The target is the bacterial enzyme 2-amino-4-hydroxy-6-hydroxymethyldihydropteridine diphosphokinase.

Target sequence: MRGGLRLLTPLCPIHLALADITRLLLSENSNTRVFIGIGTNVGDRSNYIDRALDKLRLEDQIWIEAVSSIYETVPVGLQDQPNFLNGVIRIKTAVRPLNLLEILKRIEVQVGRQYRKRWGPREIDLDILIYGDLILDPPLLRIPHPEMLNRQFVLQPLVEIQPDLIHPSCNQTISQIVCHMATEIETISRERKNSDSRQ

Starting minibinder sequence: MSRSERFVEALLEAVPDVVYGAIEEGRDPDAPLFELVRRAEALAEEYERGDPEAGLRAMERLRDEHRRARERGRRERARRR

Modelled complex:
């Protein structure tokens, strides 16, 4: 006999929504591979990254498996803002997604993040990009991260450390996503991009 | 929009207020989210087996309670700064 509430098999919208939310509370106790984006664009940026990594290493329930190279990107359209440093961290953890989010936000504060309501540079940002195969899509807590497929500064470090990772929503590997993106860019803007990069 | 769609919308709107409200206070979000689910399950039962309009209105009130609680906490923290 199956454990659980089979009486919810008729998929009415209310019970589907409750099931989706309940999955946050019933996430597996096994170690899950998780990918965390790290970013900074103010102050001693390398120091902030190092301190965030040190704080992560101190978490008993988090095991860092890999840290990507750190990439520098220019802000688009904001010329008075410093360049970003970005990377990706691969971890294993049994910590549930909401508790992981709390841990990451606590580390941001410990590293020295100052809260700004709408605007301002960030001493450190830590984002959950992918949490195993989880797809979670309520408005303010979305996994996989909703913008990652459009962000080269996420995809490049991610393909460095886990090219064979399958994105749960689109069912392509990160390598495939990066390759497709590069092909489209090269087709549309090859001559302009090469000219800019030459001088 | 149907009544069930409105129920779902109210439920989903409450989730970020519960989760981020707890995180903004430095608290574990699991307990308050579990409580939201428990209360929403009871309101879903009222919706399905009792009075759907009462269940819907109660779910919308529950969403509003969490919204107001988060806003109150933000105001309190702003005063302490």
């Amino acid at each position: 006999m199956r454990g659980g509430l089979r009486l919810l098999t008729p998929l009415c919208p209310i019970h589907l929504a409750l099931a989706d939310i309940t999955r946050l509370l019933l996430s597996e106790n096994s170690n899950t591979r998780v990918f965390i984006g790290i970013g900074t664009n103010v102050g001693d940026r390398s120091n902030y990254i190092d301190r965030a990594l040190d704080k992560l290493r101190l978490e008993d329930q988090i095991w860092i498996e890999a840290v990507s190279s750190i990439y520098e990107t220019v802000p688009v359209g904001l010329q008075d803002q410093p360049n970003f440093l970005n990377g990706v961290i691969r971890i294993k953890t049994a910590v549930r997604p909401l508790n992981l989010l709390e841990i990451l936000k606590r580390i941001e504060v410990q590293v020295g993040r100052q809260y700004r309501k709408r605007w301002g540079p960030r001493e450190i940002d830590l984002d959950i990009l992918i949490y195993g195969d989880l797809i979670l899509d309520p408005p303010l807590l979305r996994i996989p991260h909703p913008e990652m497929l459009n962000r080269q500064f996420v995809l490049q470090p991610l393909v460095e450390i886990q090219p064979d990772l399958i994105h749960p929503s689109c069912n392509q590997t990160i390598s495939q996503i990066v390759c497709h993106m590069a092909t489209e860019i090269e087709t549309i803007s090859r001559e302009r991009k090469n000219s800019d990069s030459r001088q | 929009m149907s009544r069930s769609e409105r129920f779902v919308e109210a439920l989903l709107e409450a989730v970020p207020d519960v989760v981020y409200g707890a995180i903004e206070e430095g608290r574990d979000p699991d307990a308050p989210l579990f409580e939201l689910v428990r209360r929403a399950e009871a309101l879903a039962e009222e919706y399905e087996r009792g009075d759907p309009e009462a269940g819907l209105r109660a779910m919308e009130r529950l969403r509003d309670e969490h919204r107001r609680a988060r806003e109150r906490g933000r105001r309190e923290r702003a005063r302490r700064r």

All structures here are computer models, and every effect on binding is predicted from them rather than measured.

The first step changes binder aspartate 30 to leucine and glutamate 48 to glutamine. Asp30 rests on target Leu25 and forms a salt bridge with Arg96, while Glu48 hydrogen-bonds to target His15. Should both be adopted, the target is predicted to be held far more weakly. No reliable pose emerges, and either lost carboxylate could be responsible. The starting design stays the parent, meaning the best design so far, on which each step builds.

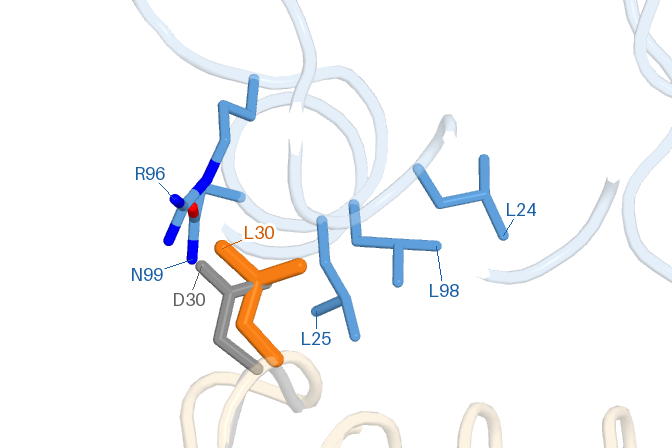
Aspartate 30 (gray) to leucine (orange), overlaid on the parent's pose, with target Leu24, Leu25, Arg96, Leu98 and Asn99 in blue. Dashes in these pictures mark polar contacts in a single prediction; the text counts only contacts that most of the models share.

Next come aspartate 30 to methionine and leucine 33 to phenylalanine, in the binder's second helix. A turn from the salt bridge, Leu33 sits among target Ile21, Leu24, Leu25 and Leu98. For this variant, the modelled interface binds worse. Its placement is uncertain, but both a missing charge and a crowding ring are plausible causes.

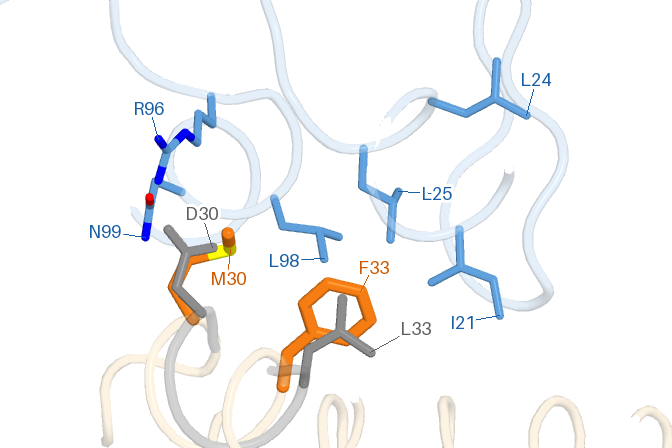
Leucine 33 to phenylalanine and aspartate 30 to methionine, with target Ile21, Leu24, Leu25, Arg96, Leu98 and Asn99.

Tyrosine 20 to aspartate replaces a first-helix side chain that lies against target Leu101 and Leu140 and hydrogen-bonds to the Leu140 backbone. This is likely a poorer binder than the parent. The new contacts are unresolved, though a short, charged group would probably cover two leucines badly.

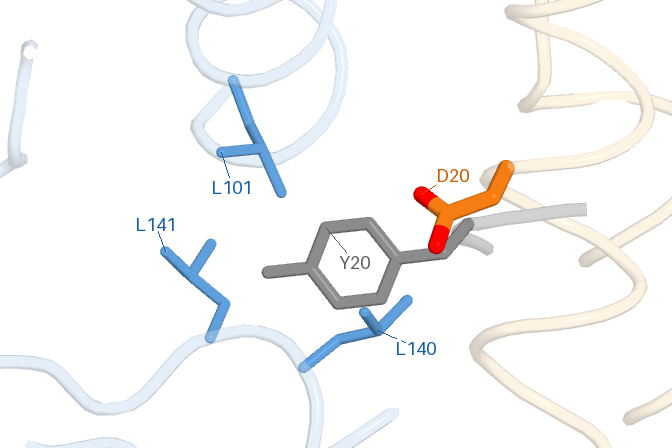
Tyrosine 20 to aspartate, with target Leu101, Leu140 and Leu141.

Arginine 27 to lysine is paired with glutamate 41 to asparagine. Arg27, in the binder's loop, has no consistent partner, while Glu41 leans on target Leu18. According to the structural model, the pair decreases binding. Asparagine may fall short of the leucine, but there is no dependable pose to check.

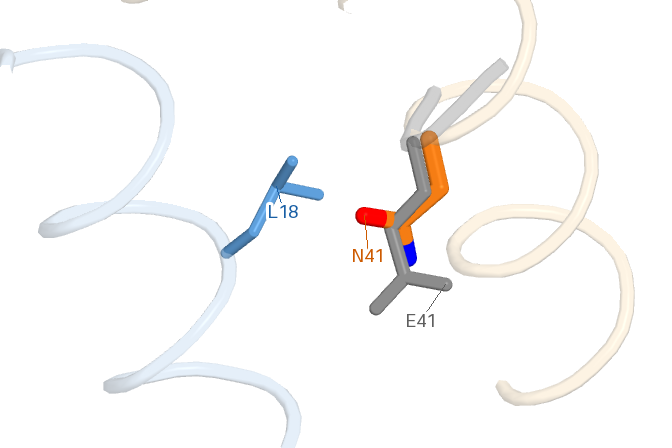
Glutamate 41 to asparagine, with target Leu18.

Tyrosine 20 to phenylalanine and glutamate 48 to valine alter the binder's hydrogen-bonding partners for the target's Leu140 backbone and His15, respectively. The predicted outlook for binding is strongly negative. The model cannot settle the complex. Neither new side chain can hydrogen-bond, which may explain the loss without telling us which bond matters more.

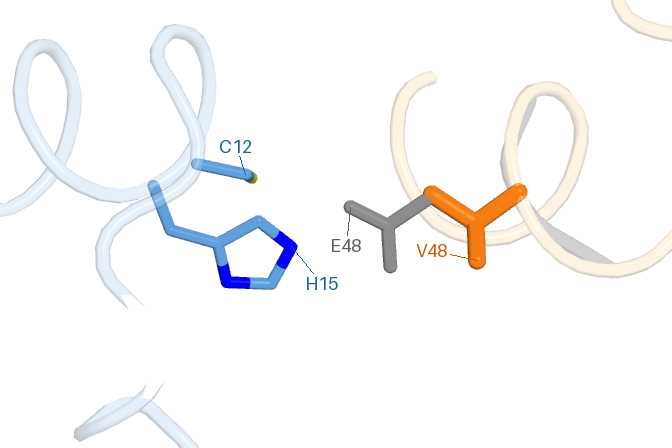
Glutamate 48 to valine, overlaid on the parent's pose, with target Cys12 and His15.

Alanine 40 to tyrosine changes a second-helix residue that only grazes target Leu18. With this change, the target is expected to be held more weakly. No clear pose results, but I suspect the alanine sits where there is little room for a ring.

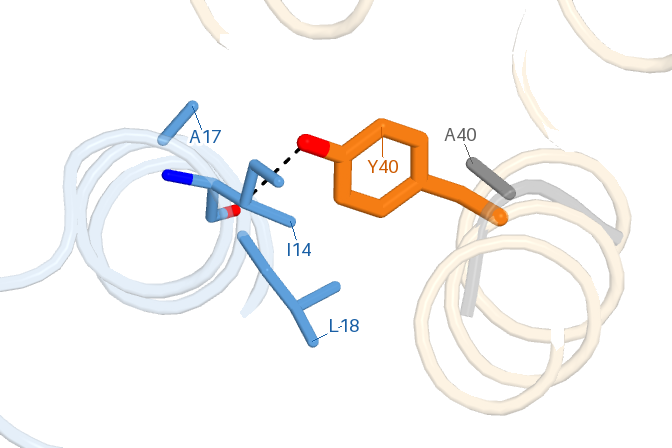
Alanine 40 to tyrosine, with target Ile14, Ala17 and Leu18.

Valine 19 to tyrosine returns to the binder's first helix, where the valine meets target Leu98. For the tyrosine variant, computed binding is worse. The ring cannot be located with confidence, and it may be too long for a contact that a compact side chain already makes.

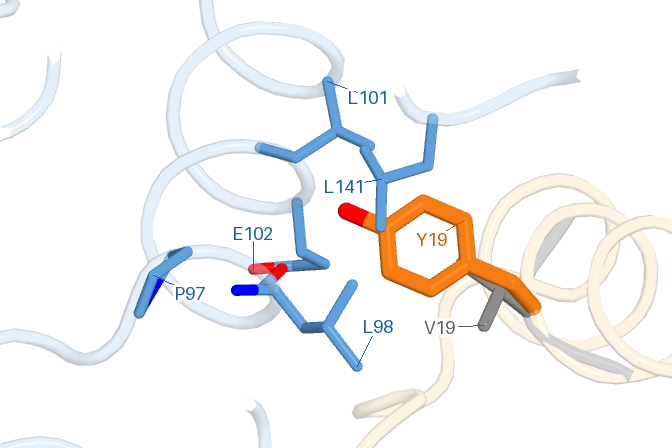
Valine 19 to tyrosine, overlaid on the parent's pose, with target Pro97, Leu98, Leu101, Glu102 and Leu141.

Aspartate 30 to glutamate adds a methylene to the side chain that touches target Leu25 and pairs with Arg96. This is likely a far better binder than the parent in the model, and it becomes the new parent. Glu30 keeps both interactions and also reaches target Leu98 and Asn99. The extra length probably lets it pack more fully while still presenting its charge to the arginine.

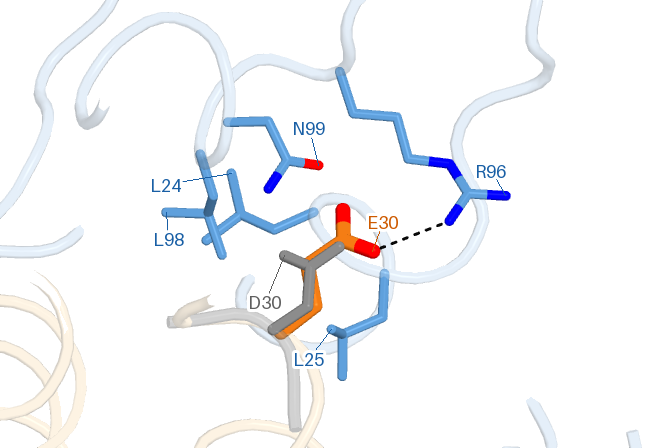
Aspartate 30 to glutamate, with target Leu24, Leu25, Arg96, Leu98 and Asn99.

With Glu30 carried forward, the next step changes valine 19 to proline and arginine 27 to lysine. Binder Val19 now touches target Leu98 and Leu140, and Arg27 brushes target Glu102. The model has this pair decreasing binding sharply, with no trustworthy pose. Proline lacks the amide hydrogen a helix needs and is the natural suspect, although the step does not isolate it.

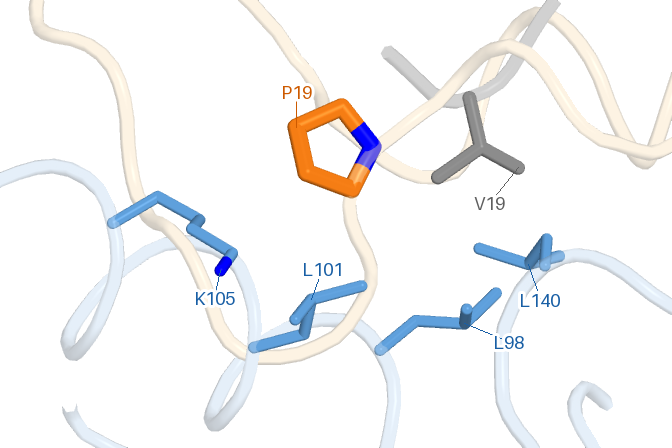
Valine 19 to proline, overlaid on the parent's pose, with target Leu98, Leu101, Lys105 and Leu140.

Phenylalanine 34 to proline and glutamate 48 to glycine both fall in the binder's second helix, where Phe34 covers target Leu25 and Glu48 both touches and hydrogen-bonds to target His15. The computed binding outlook is very unfavorable. The geometry is unresolved, but both changes strip away contacting groups and could also destabilize the helix.

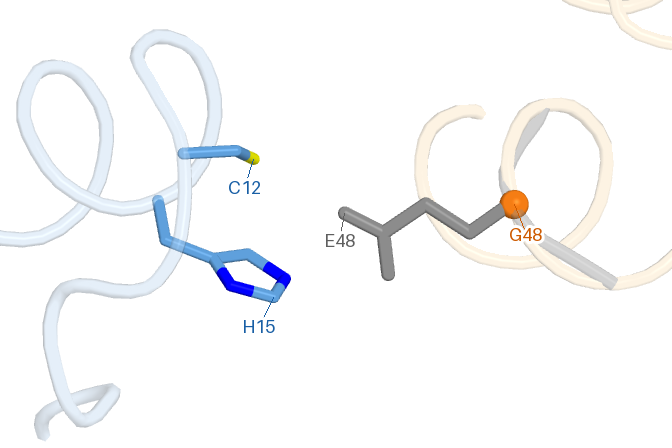
Glutamate 48 to glycine, overlaid on the parent's pose, with target Cys12 and His15.

Isoleucine 23 to arginine comes with glutamate 41 to proline. Ile23 lies against target Leu101 and Glu102, and Glu41 against target Leu18. Should these be adopted, the predicted hold on the target is much weaker. Without a credible pose, I can only suggest repulsion near target Lys105, a proline-distorted helix, or both.

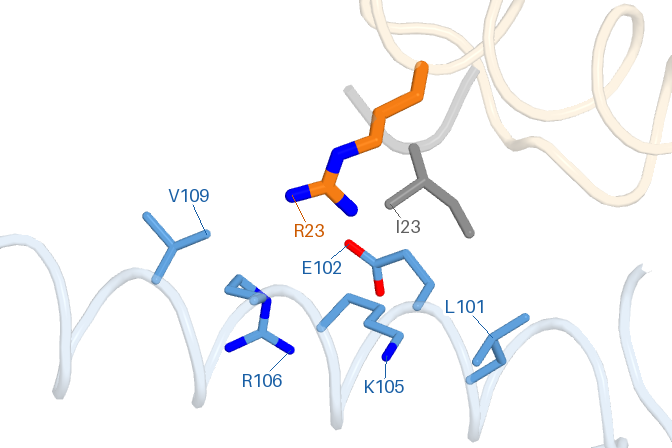
Isoleucine 23 to arginine, overlaid on the parent's pose, with target Leu101, Glu102, Lys105, Arg106 and Val109.

Isoleucine 23 to methionine alters that same contact with target Leu101 and Glu102 on its own. This variant's interface is predicted to bind worse. Met23 still touches both residues, but binder Glu30 loses its contact with target Asn99. A flexible chain may brace this end of the interface less well than branched isoleucine.

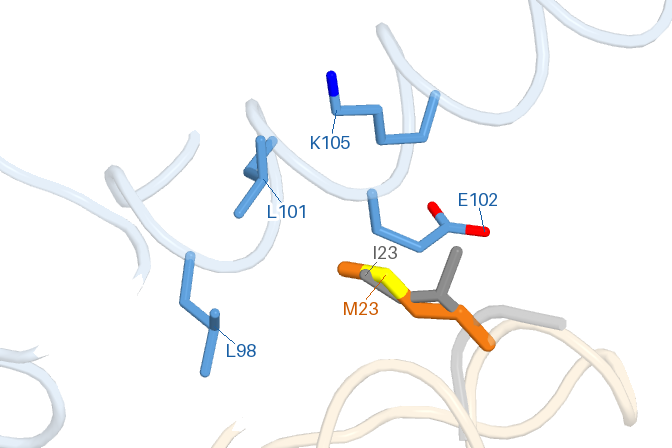
Isoleucine 23 to methionine, with target Leu98, Leu101, Glu102 and Lys105.

Tyrosine 20 to isoleucine puts an aliphatic group in place of the ring that spans target Leu101 and Leu140 and bonds to the latter's backbone. The prediction is a poorer binder than the parent. Ile20 retains only the packing against Leu140, and the hydrogen bond from binder Asp28 to target Asn99 also disappears. Hydrophobicity alone seems insufficient without tyrosine's reach and hydroxyl.

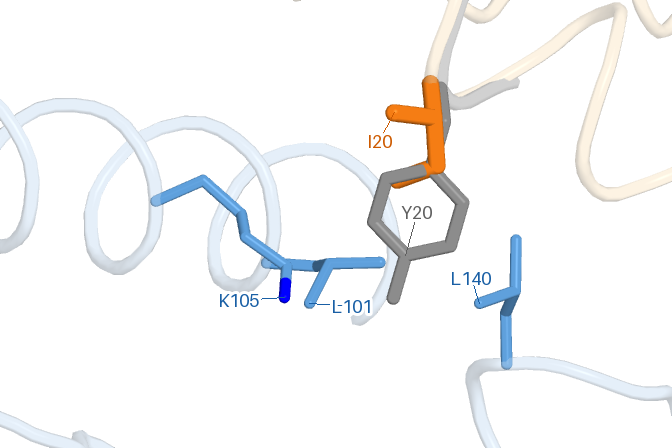
Tyrosine 20 to isoleucine, with target Leu101, Lys105 and Leu140.

Isoleucine 23 to leucine moves a branch point in the side chain facing target Leu101 and Glu102. According to the model, this decreases binding. Both contacts persist, but binder Asp28 again loses its bond to target Asn99. The local contacts do not explain the drop, though together with methionine it suggests that branching close to the backbone matters here.

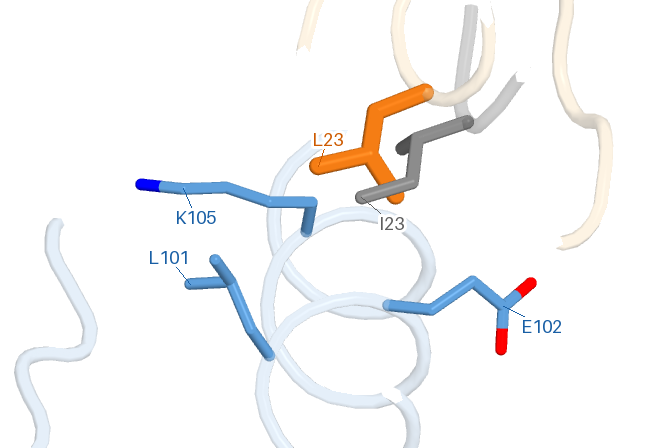
Isoleucine 23 to leucine, with target Leu101, Glu102 and Lys105.

Alanine 40 to leucine enlarges the binder residue that just skims target Leu18. The modelled outlook for binding is strongly negative, and no pose is convincing. Since tyrosine also loses here, the simplest reading is that a small side chain lets the second helix approach the target closely.

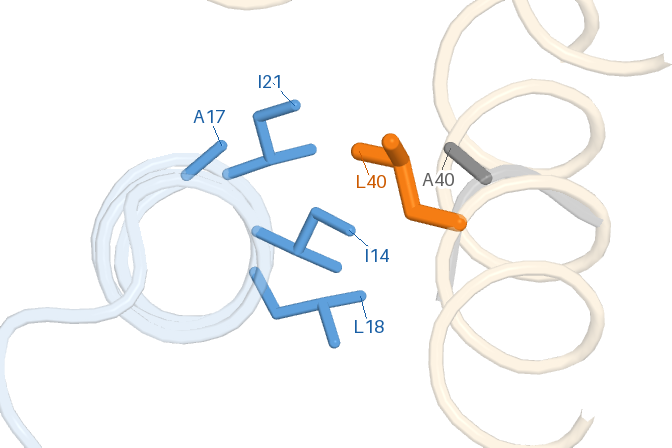
Alanine 40 to leucine, with target Ile14, Ala17, Leu18 and Ile21.

Aspartate 28 to leucine changes the binder loop residue that hydrogen-bonds to target Asn99. With leucine there, the target is expected to be held far more weakly. The complex is poorly defined. Leucine cannot make that bond, and aspartate may also help cap the start of the second helix.

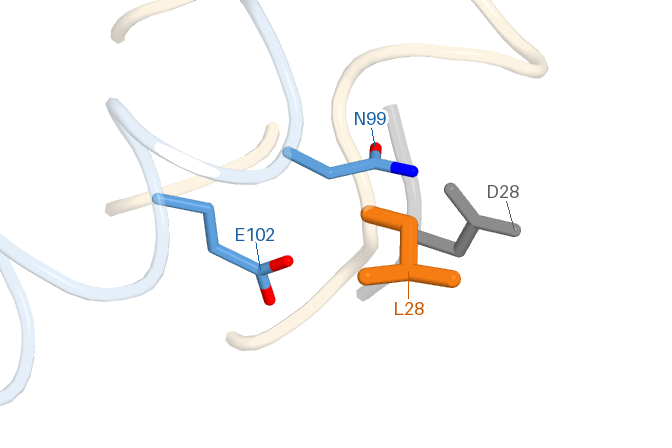
Aspartate 28 to leucine, with target Asn99 and Glu102.

Valine 8 to leucine and tyrosine 47 to leucine change one residue in each binder helix. Val8 touches target Pro13, Ile14 and Ala17, and Tyr47 rests on the same Ile14. For this variant, the modelled interface binds better, and both changes pass into the parent. Leu8 keeps Pro13 and Ile14, while Leu47 hardly reaches Ile14. Binder Leu11, Asp28 and Glu41 lose their respective contacts with target Ile21, Asn99 and Leu18. These losses do not explain the gain. The binder may seat itself differently, and neither change can take the credit alone.

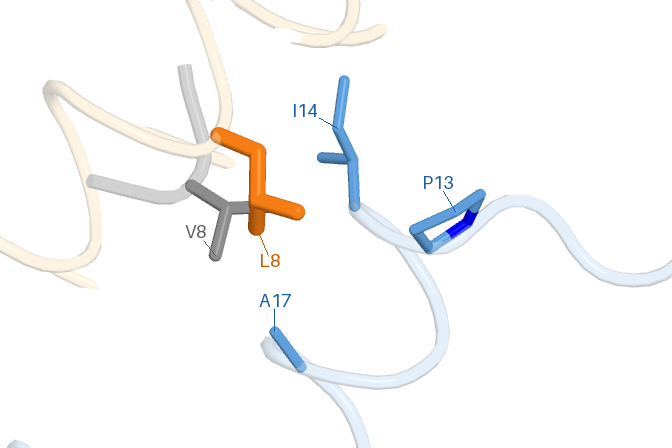
Valine 8 to leucine, with target Pro13, Ile14 and Ala17.

Valine 15 to phenylalanine is combined with glutamate 48 to tyrosine. In this parent, Val15 sits against target Pro139 and Leu140, and Glu48 still bonds to target His15. The variant is predicted to be a far poorer binder than the parent. Its pose is uncertain, and crowding at the target loop or disruption of the histidine contact could each contribute.

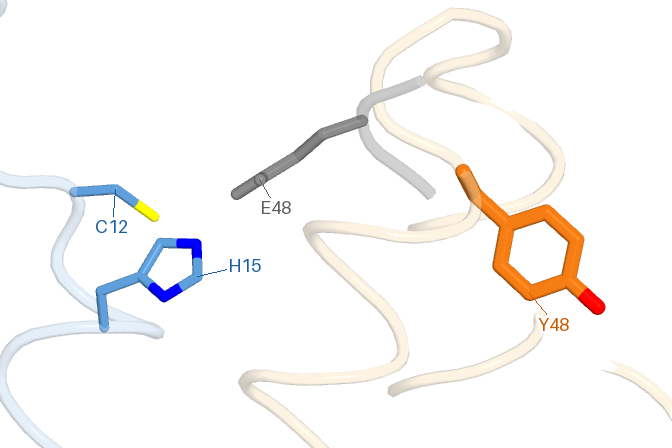
Glutamate 48 to tyrosine, overlaid on the parent's pose, with target Cys12 and His15.

The best design of the series carries Leu8, Glu30 and Leu47. Its interface is confidently modelled, and its predicted binding is far better than that of the start.

Final sequence: MSRSERFLEALLEAVPDVVYGAIEEGRDPEAPLFELVRRAEALAEELERGDPEAGLRAMERLRDEHRRARERGRRERARRR

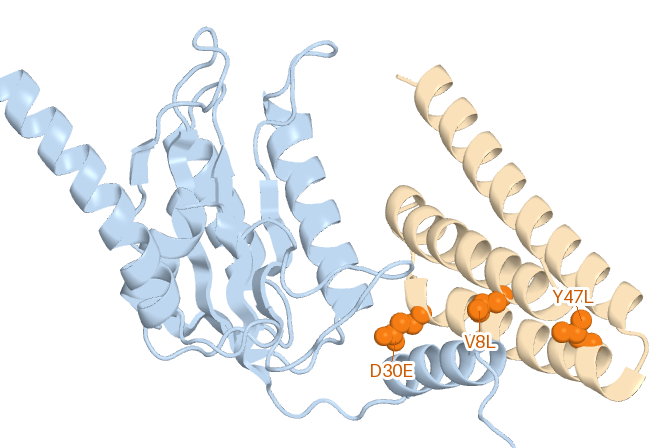
The final complex, with the target pale blue, the binder pale orange and the side chains that differ from the start as orange spheres.

For this target, the predictions favor a closely fitted hydrophobic face with a few polar anchors. On the binder's first helix, Phe7, Leu8 and Leu11 cover the target patch of Pro13, Ile14 and Leu18, while binder Leu12, Val15 and Pro16 meet the target loop around Pro139. Binder Val19 and Pro29 share target Leu98, and binder Leu33, Phe34 and Val37 cover the target helix around Ile21 and Leu25.

The clearest preferences come from single changes in the binder. Position 30 favors glutamate, which pairs with target Arg96 while packing beside it. Position 20 favors tyrosine, with a ring for target Leu101 and a hydroxyl for the Leu140 backbone. Isoleucine suits position 23, compact valine 19, aspartate 28 and small alanine 40. Leucines at 8 and 47 are supported only as a pair. Glu48 looks worth keeping opposite target His15, although it is never changed alone. The predictions argue against bulk at 19 or 40, prolines introduced within the helices, and trading the polar anchors for purely hydrophobic side chains.